# Fitting a helical minibinder to a DUF6795 protein

The surface this binder covers is mostly beta strand, with loops along its margins. It offers tyrosine rings, a few aliphatic side chains, serine and threonine hydroxyls, and several acidic groups. It belongs to a DUF6795 domain-containing protein from Pseudoalteromonas, and the 63-residue minibinder meets it with its second and third helices and the loop between them.

Target sequence: MFGFFNKQDVTLSLPVKGRLLNNGEPQQGVKVTRELIYGDTYIDEAISDNNGYFYFDNKTIRSSKPSSMFFNSSLLQSIYIENKKDEDSILWYTTIQFTEEQALMSDILNNFECELSEEARTYDIPIKNTGQFYTVYTRCNTNLLN

Starting binder: DRDDEFLDLVDEIIDIIRELKRSGRKEEAKELLSFLKQIGGEYARKYKSERVYKVVFEKTKKL

In silico complex, binder last:
Amino acid sequence: MFGFFNKQDVTLSLPVKGRLLNNGEPQQGVKVTRELIYGDTYIDEAISDNNGYFYFDNKTIRSSKPSSMFFNSSLLQSIYIENKKDEDSILWYTTIQFTEEQALMSDILNNFECELSEEARTYDIPIKNTGQFYTVYTRCNTNLLN
Amino acid sequence: DRDDEFLDLVDEIIDIIRELKRSGRKEEAKELLSFLKQIGGEYARKYKSERVYKVVFEKTKKL
Repeated sequence: MFGFFNKQDVTLSLPVKGRLLNNGEPQQGVKVTRELIYGDTYIDEAISDNNGYFYFDNKTIRSSKPSSMFFNSSLLQSIYIENKKDEDSILWYTTIQFTEEQALMSDILNNFECELSEEARTYDIPIKNTGQFYTVYTRCNTNLLN
Repeated sequence: DRDDEFLDLVDEIIDIIRELKRSGRKEEAKELLSFLKQIGGEYARKYKSERVYKVVFEKTKKL
């Protein structure tokens, strides 16, 4: 028995409530892409509103991959914009090996304020009860990552 | 250096992706691109390399 018939819900991303700023000014009409890779690739897009806000829903799939002895892939999460100039603007880029432990990211993603004039940096987010960390590369909501 | 060696591997995989696209093997190219993004993210997380995060994202965005 290899668990091929044992499907379960896998959360690929919590909801995102974000805001795009450039030197404090809201950025309207910007396409934001969320790309999630968990064996397969899942892509959706949002467009920032007049106040710079953009939204992504929770993304959950039914998958037998967690039960498979032959699947050994982490969850990749990335959120980015297409920069109109010479710069790409990544907002969020990480890999997660334990999809059940995403709850610590909820406070960050629910108030996902991204200042495009700032560079993305690496932060460690502790994983509850493990002594381990997620490392994220982000330019967003850094006050919660202090 | 370790990042340079990894990024050389990234470039080799990118060349394969481009060849798959040129030969009309689009689904295989998509699968390999997803794999490249995953190993890039895993490497950058393991070694806390902001450089690799940035370079892999930039190189794969345009494929």

All structures and binding effects here are model predictions, and experiments might show something different. Each step makes one or two replacements in the incumbent, the best binder so far.

## The connecting loop and its flanking helices

Step 1 changes the binder's lysine 48 to asparagine and phenylalanine 57 to methionine. Lys48, in the loop, forms a salt bridge with target Asp124, while Phe57, on helix 3, rests against target Tyr80, Ile90 and Tyr93. Predicted affinity decreases, and no reliable binding pose emerges. A charge pair and an aromatic ring disappear together, so either loss could be responsible.

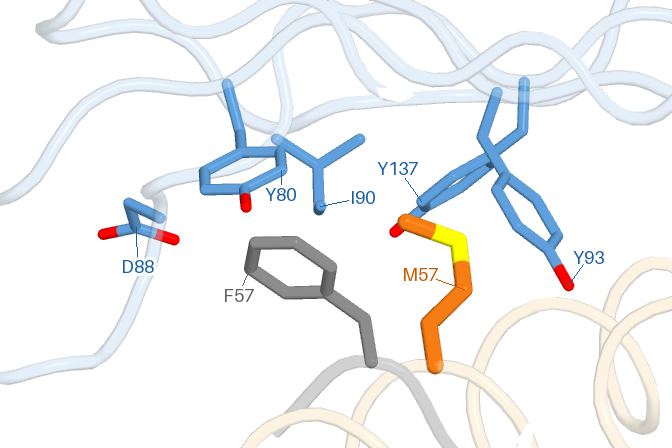
Phenylalanine 57 to methionine near target Tyr80, Ile90 and Tyr93, with the old side chain gray, the new one orange and target residues blue. Dashes in these pictures mark polar contacts in a single prediction; the text follows the consensus of the predictions, so the two can differ.

Step 2 takes glutamate 42 to methionine and lysine 48 to methionine. Glu42, on helix 2, hydrogen-bonds to target Ser74, and Lys48 pairs with target Asp124. The variant ranks lower than the incumbent and cannot be placed on the target with confidence. Methionine has length but lacks the charged tips of these residues, which may matter at either site.

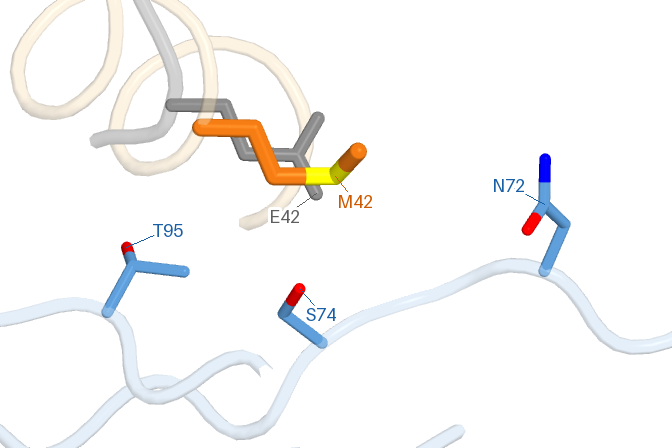
Glutamate 42 to methionine, beside target Asn72, Ser74 and Thr95.

Step 3 combines glutamine 38 to histidine with lysine 48 to tyrosine. Gln38, on helix 2, hydrogen-bonds to the backbone of target Ser74, while Lys48 has its bridge to target Asp124. Predicted affinity is much lower, and the pose is uncertain. Rigid rings may be poor substitutes for these flexible polar chains, though the two effects cannot be separated.

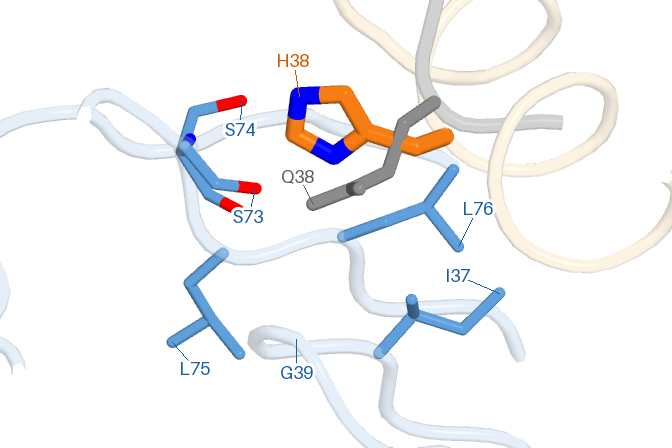
Glutamine 38 to histidine, overlaid on the incumbent's pose near target Ile37, Ser74 and Leu76.

Step 4 changes only glutamine 38 to arginine, again replacing the partner of the target's Ser74 backbone. Predicted affinity is essentially unchanged, and the incumbent stays. Arg38 merely grazes target Asn72, Ser74, Leu76 and Thr95, and the binder's Lys61 loses its salt bridge to target Glu82. The glutamine's hydrogen bond appears to be dispensable.

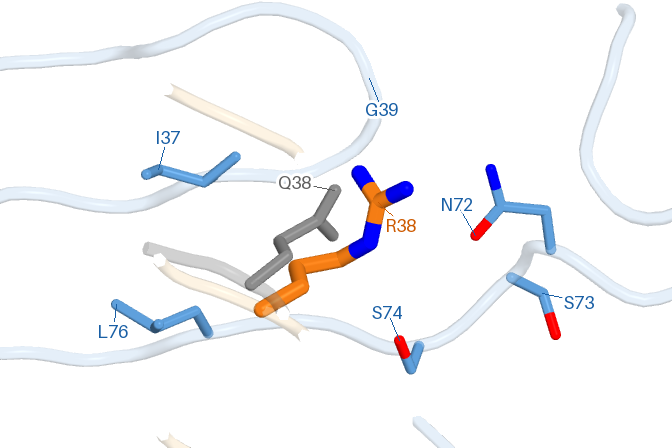
Glutamine 38 to arginine, with target Asn72, Ser74 and Leu76.

## Around the target's Tyr80 and Tyr93

In step 5, the replacement is phenylalanine 57 to valine, at the site facing target Tyr80, Ile90 and Tyr93. It is predicted to destabilize the complex. There is no trustworthy pose to inspect, but a short, branched side chain probably cannot cover those tyrosines as a flat ring does.

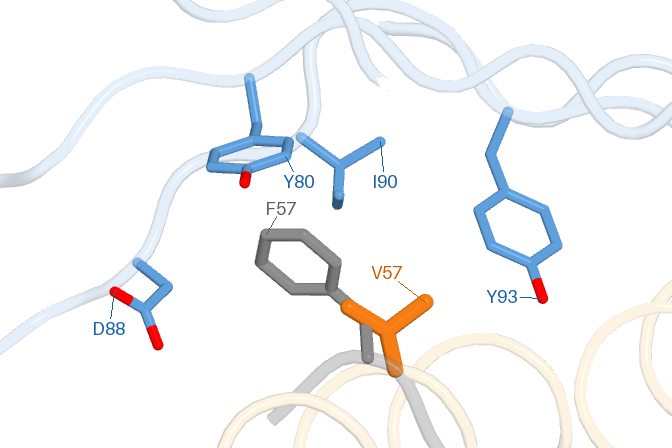
Phenylalanine 57 to valine, among target Tyr80, Asp88, Ile90 and Tyr93.

Step 6 changes glycine 41 to phenylalanine on helix 2, where the glycine makes only faint contact with target Tyr93 and Thr95. The result is inferior by the score. Phe41 does lie against target Leu76 and Tyr93, so the contacts alone do not explain the decline. The ring may be too bulky for the space beneath the helix.

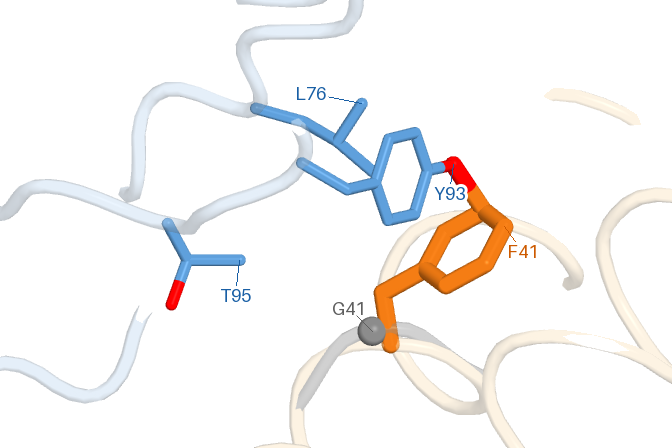
Glycine 41 to phenylalanine, facing target Leu76, Tyr93 and Thr95.

Step 7 pairs glutamine 38 to alanine with phenylalanine 57 to aspartate. Gln38 bonds to the target's Ser74 backbone, and Phe57 sits on target Tyr80, Ile90 and Tyr93. Predicted affinity decreases sharply, with no dependable pose. A small, charged carboxylate seems ill suited to that largely nonpolar patch, although the alanine may contribute too.

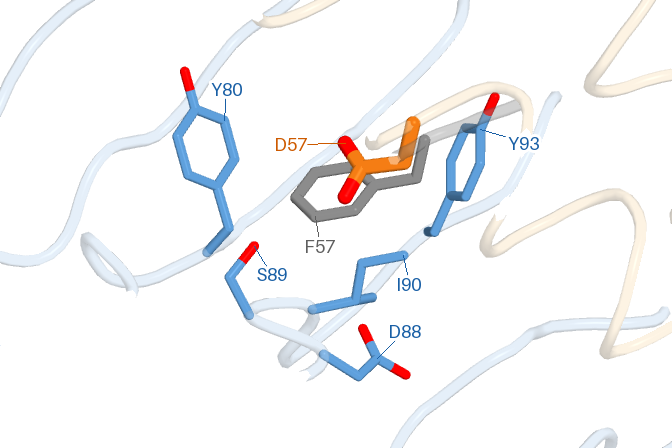
Phenylalanine 57 to aspartate, near target Tyr80, Asp88, Ile90 and Tyr93.

Step 8 changes lysine 61 to arginine on helix 3, where the lysine forms a salt bridge with target Glu82. Predicted affinity increases, and this variant becomes the incumbent. Arg61 bridges to target Glu35 and leans on target Tyr80 and Asp88, while the binder's Phe57 gains contact with target Ser89. Arginine keeps the positive charge, and its broad, flat tip plausibly suits a site where acids lie beside an aromatic ring.

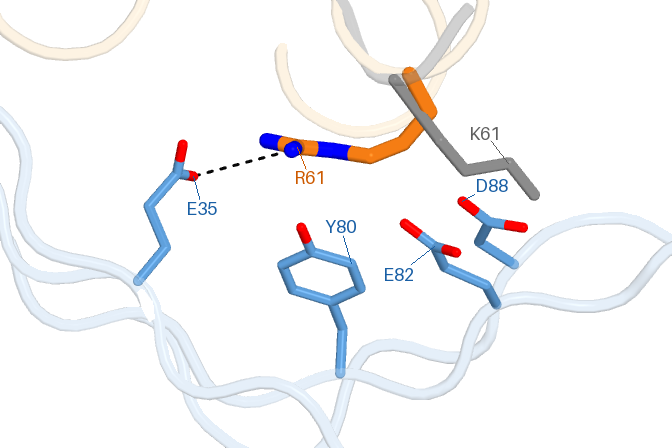
Lysine 61 to arginine, with target Glu35, Tyr80, Glu82 and Asp88.

## The strands bearing the target's Thr41 and Tyr137

Step 9 takes serine 34 to isoleucine on helix 2. The serine hydrogen-bonds to target Thr41. The variant ranks about level with the incumbent and is not kept. Ile34 only brushes target Ile37, Gly39 and Thr41, and the binder's Phe57 loses its contact with target Ser89. Neither the hydrogen bond nor added nonpolar bulk seems to count for much here.

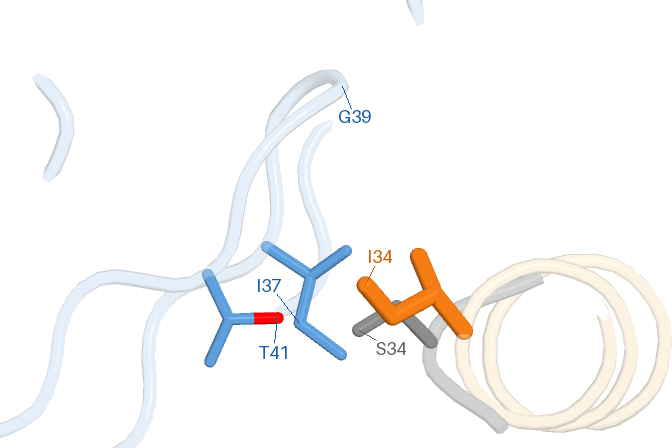
Serine 34 to isoleucine, beside target Ile37, Gly39 and Thr41.

Step 10 changes glutamate 50 to histidine. Glu50, early in helix 3, lies against target Arg121, Thr122 and Tyr137. Predicted affinity is lower. His50 retains only the tyrosine contact, and the binder's Tyr53 and Phe57 also lose contacts. A negative side chain beside target Arg121 may help seat the whole helix.

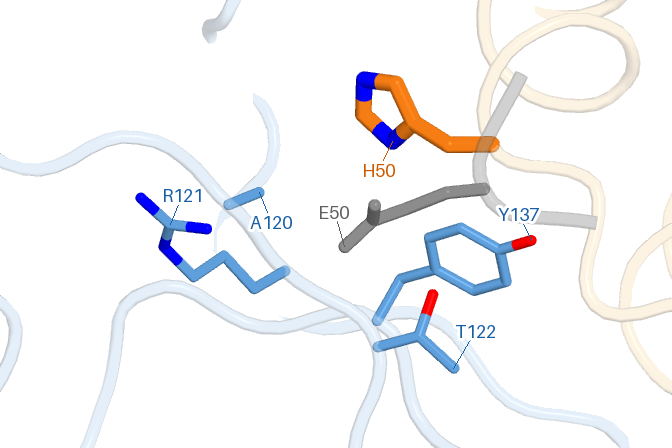
Glutamate 50 to histidine, near target Arg121, Thr122 and Tyr137.

Step 11 changes glutamate 50 to lysine, reversing the charge that meets target Arg121, Thr122 and Tyr137. This design ranks lower. Lys50 keeps the tyrosine contact, forms a salt bridge with target Glu119 and hydrogen-bonds to the backbone of target Ala120, but the binder's Phe57 and Arg61 both lose touch with target Asp88. The new bonds apparently fail to make up for the seating that glutamate provides.

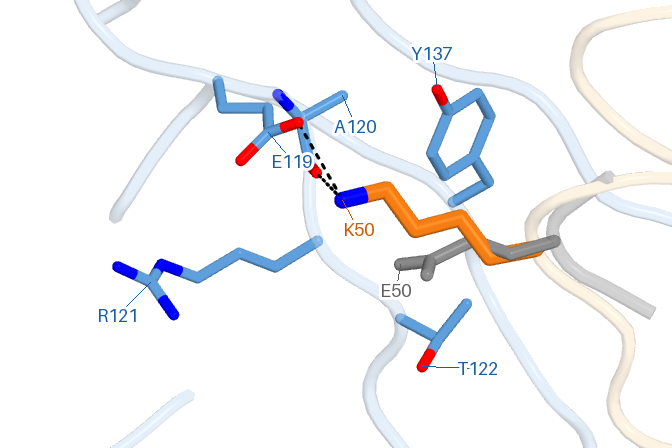
Glutamate 50 to lysine, with target Glu119, Ala120, Arg121 and Tyr137.

Step 12 takes lysine 54 to arginine, at a helix 3 position that just skims target Tyr137. Predicted affinity holds about steady, so the lysine stays. Arg54 is similarly peripheral, which probably explains the indifference. A salt bridge appears between the binder's Lys62 and target Asp88 without evident benefit.

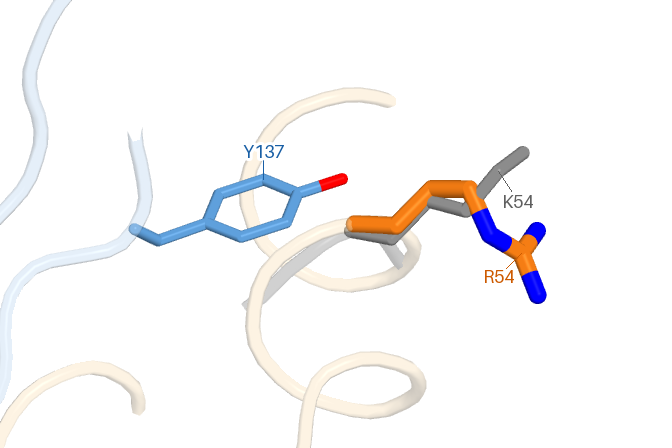
Lysine 54 to arginine, next to target Tyr137.

## Helix 2 over the target's Ser74 and Thr95

Step 13 combines arginine 45 to valine with arginine 61 to glutamine. In the incumbent, Arg45 lightly touches target Thr95 and Gln97, while Arg61 bridges to target Glu35 and contacts target Tyr80 and Asp88. The pair is predicted to destabilize the complex. Val45 settles against target Thr94 and Thr95, but Gln61 keeps only target Tyr80, and the binder's Phe57 loses several partners, including target Tyr93. Losing positive charge near an acidic surface is a plausible cause, though neither replacement is tested alone.

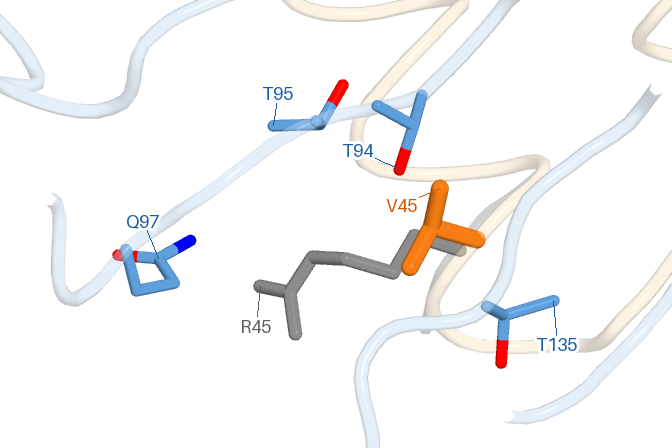
Arginine 45 to valine, near target Thr94, Thr95, Gln97 and Thr135.

Step 14 changes glutamine 38 to leucine and glycine 41 to valine. Gln38 touches target Ile37 and bonds to the target's Ser74 backbone, while Gly41 scarcely reaches target Tyr93 and Thr95. Predicted affinity is much higher, and both replacements join Arg61 in the incumbent.

Leu38 rests on target Ser74 and Leu76, and Val41 nestles among target Leu76, Tyr93, Thr94 and Thr95. The binder's Arg45 gains contact with target Thr135, although Arg61 lets go of target Glu35 and Asp88. Moderately sized nonpolar side chains probably fill a gap under helix 2 and shield the target's Leu76 from water. The credit belongs to the pair, since neither is tried separately.

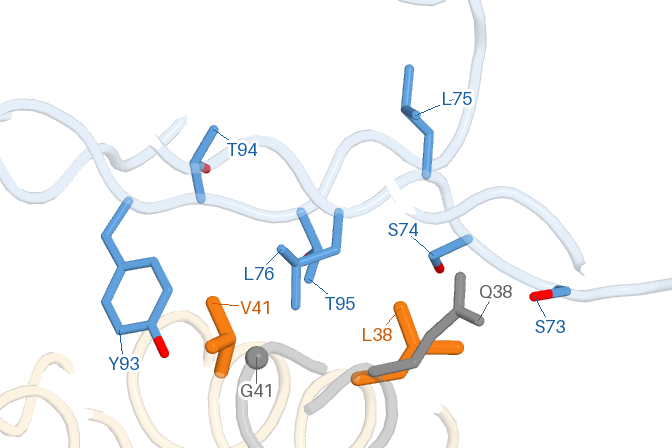
Glutamine 38 to leucine and glycine 41 to valine, with target Ser74, Leu76, Tyr93, Thr94 and Thr95.

Step 15 takes glutamate 42 to proline. Glu42 now lies against target Thr95 and hydrogen-bonds to it. The variant is far inferior by the score. Pro42 still touches that threonine, but the bond is gone. Proline also lacks the backbone amide hydrogen that a helix relies on, so it may disturb helix 2 right beside the binder's Val41.

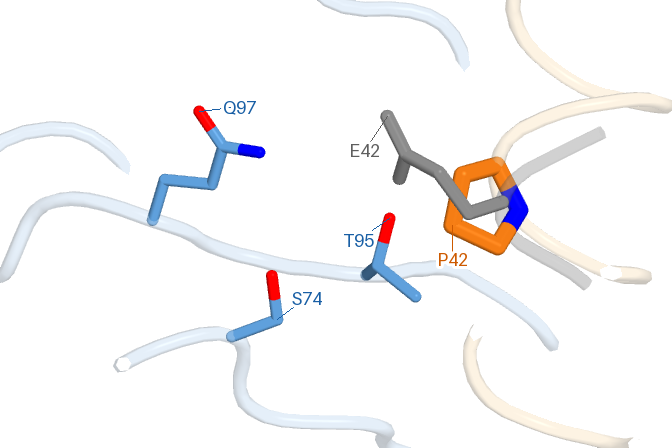
Glutamate 42 to proline, beside target Ser74, Thr95 and Gln97.

Step 16 pairs valine 41 to phenylalanine with lysine 54 to asparagine. Val41 contacts target Leu76, Tyr93, Thr94 and Thr95, whereas Lys54 only grazes target Glu87 and Tyr137. Predicted affinity decreases steeply. Phe41 keeps the leucine and tyrosine but loses both threonines, and Asn54 remains marginal. Together with step 6, this suggests that the ring is too large at position 41, though the asparagine could share the blame.

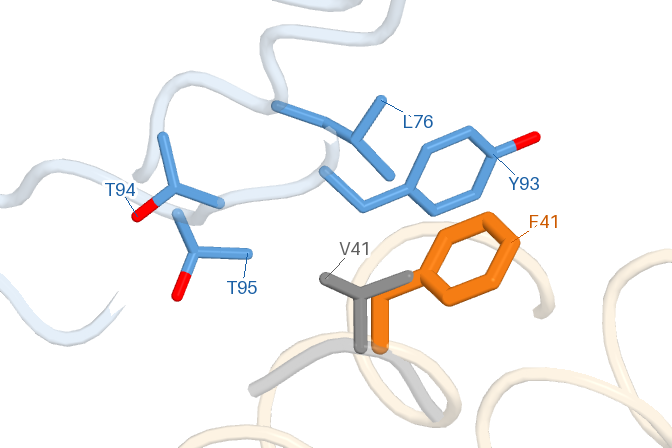
Valine 41 to phenylalanine, facing target Leu76, Tyr93, Thr94 and Thr95.

## Beside the target's Asp88 and Ser74 loops

Step 17 changes phenylalanine 57 to histidine. The phenyl ring currently contacts target Tyr80, Ser89, Ile90 and Tyr93. The replacement is predicted to stabilize the complex and is carried forward.

His57 stays against target Tyr80, Ile90 and Tyr93 and adds hydrogen bonds to target Asp88 and Tyr93. Next door, the binder's Glu58 gains contact with target Glu87 and a hydrogen bond to the target's Asp88 backbone. Unlike methionine, valine or aspartate, histidine preserves a flat ring, and its nitrogens likely let it serve the polar rim of this patch as well.

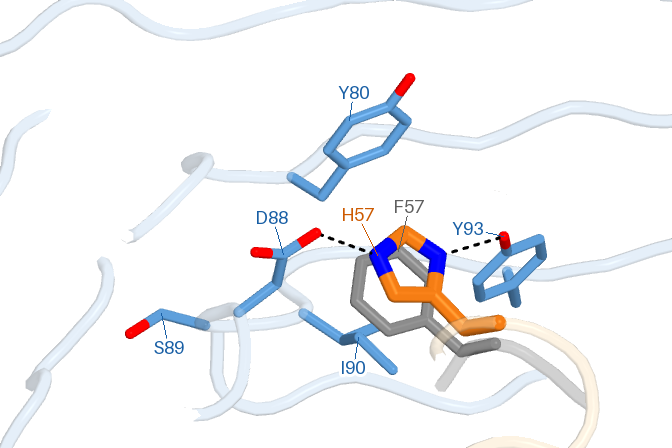
Phenylalanine 57 to histidine, among target Tyr80, Asp88, Ile90 and Tyr93.

Step 18 takes glutamate 42 to threonine. In this incumbent, Glu42 hydrogen-bonds to target Ser74 and rests on target Thr95. The variant ranks lower. Thr42 hardly reaches target Thr95, the binder's Arg45 shifts its hydrogen bond to the backbone of target Thr135, and His57 loses its hold on target Asp88. Threonine is probably too short to stand in for glutamate.

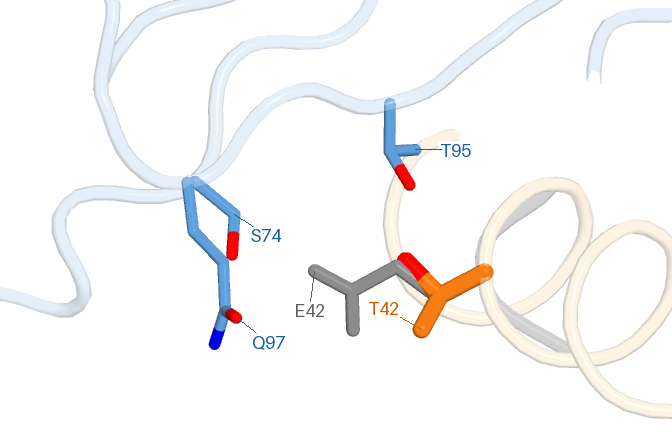
Glutamate 42 to threonine, near target Ser74, Thr95 and Gln97.

## The whole interface

The best design overall comes from step 17 and ranks far higher than the starting binder, with a confidently predicted interface. It carries glutamine 38 to leucine, glycine 41 to valine, phenylalanine 57 to histidine and lysine 61 to arginine.

Final binder: DRDDEFLDLVDEIIDIIRELKRSGRKEEAKELLSFLKLIGVEYARKYKSERVYKVVHEKTRKL

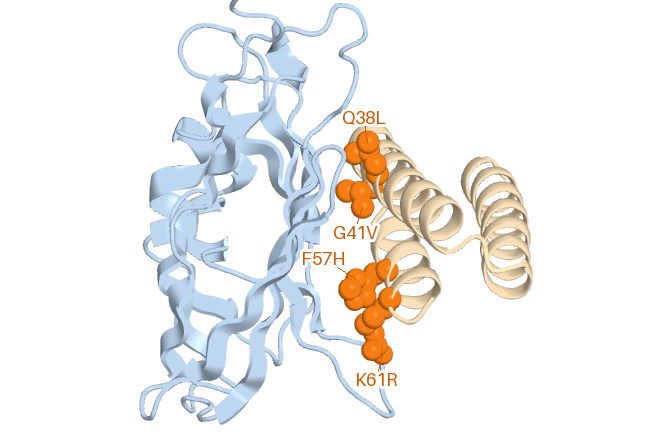
The final complex, with the target pale blue, the binder pale orange and side chains that differ from the start shown as orange spheres.

The predictions favor a binder anchored through both helices. On helix 2, they favor moderate nonpolar bulk, with leucine at 38 and valine at 41 together covering the target surface around Ser74, Leu76 and Tyr93 to Thr95. On helix 3, they favor a ring at 57, best of all a histidine that can hydrogen-bond, and arginine at 61, which in the final model lies on target Tyr80 and bridges to target Glu82 and Asp88.

Around those anchors, the predictions favor keeping the binder's long, acidic Glu42 and Glu50. Its Lys48, opposite target Asp124, and its Arg45 also look worth retaining, though that evidence comes only from paired replacements. Binder positions 34 and 54 appear more tolerant. The choices to avoid, by these predictions, are a bulky ring at 41, proline or a short side chain at 42, histidine or lysine at 50, and loss of the ring at 57.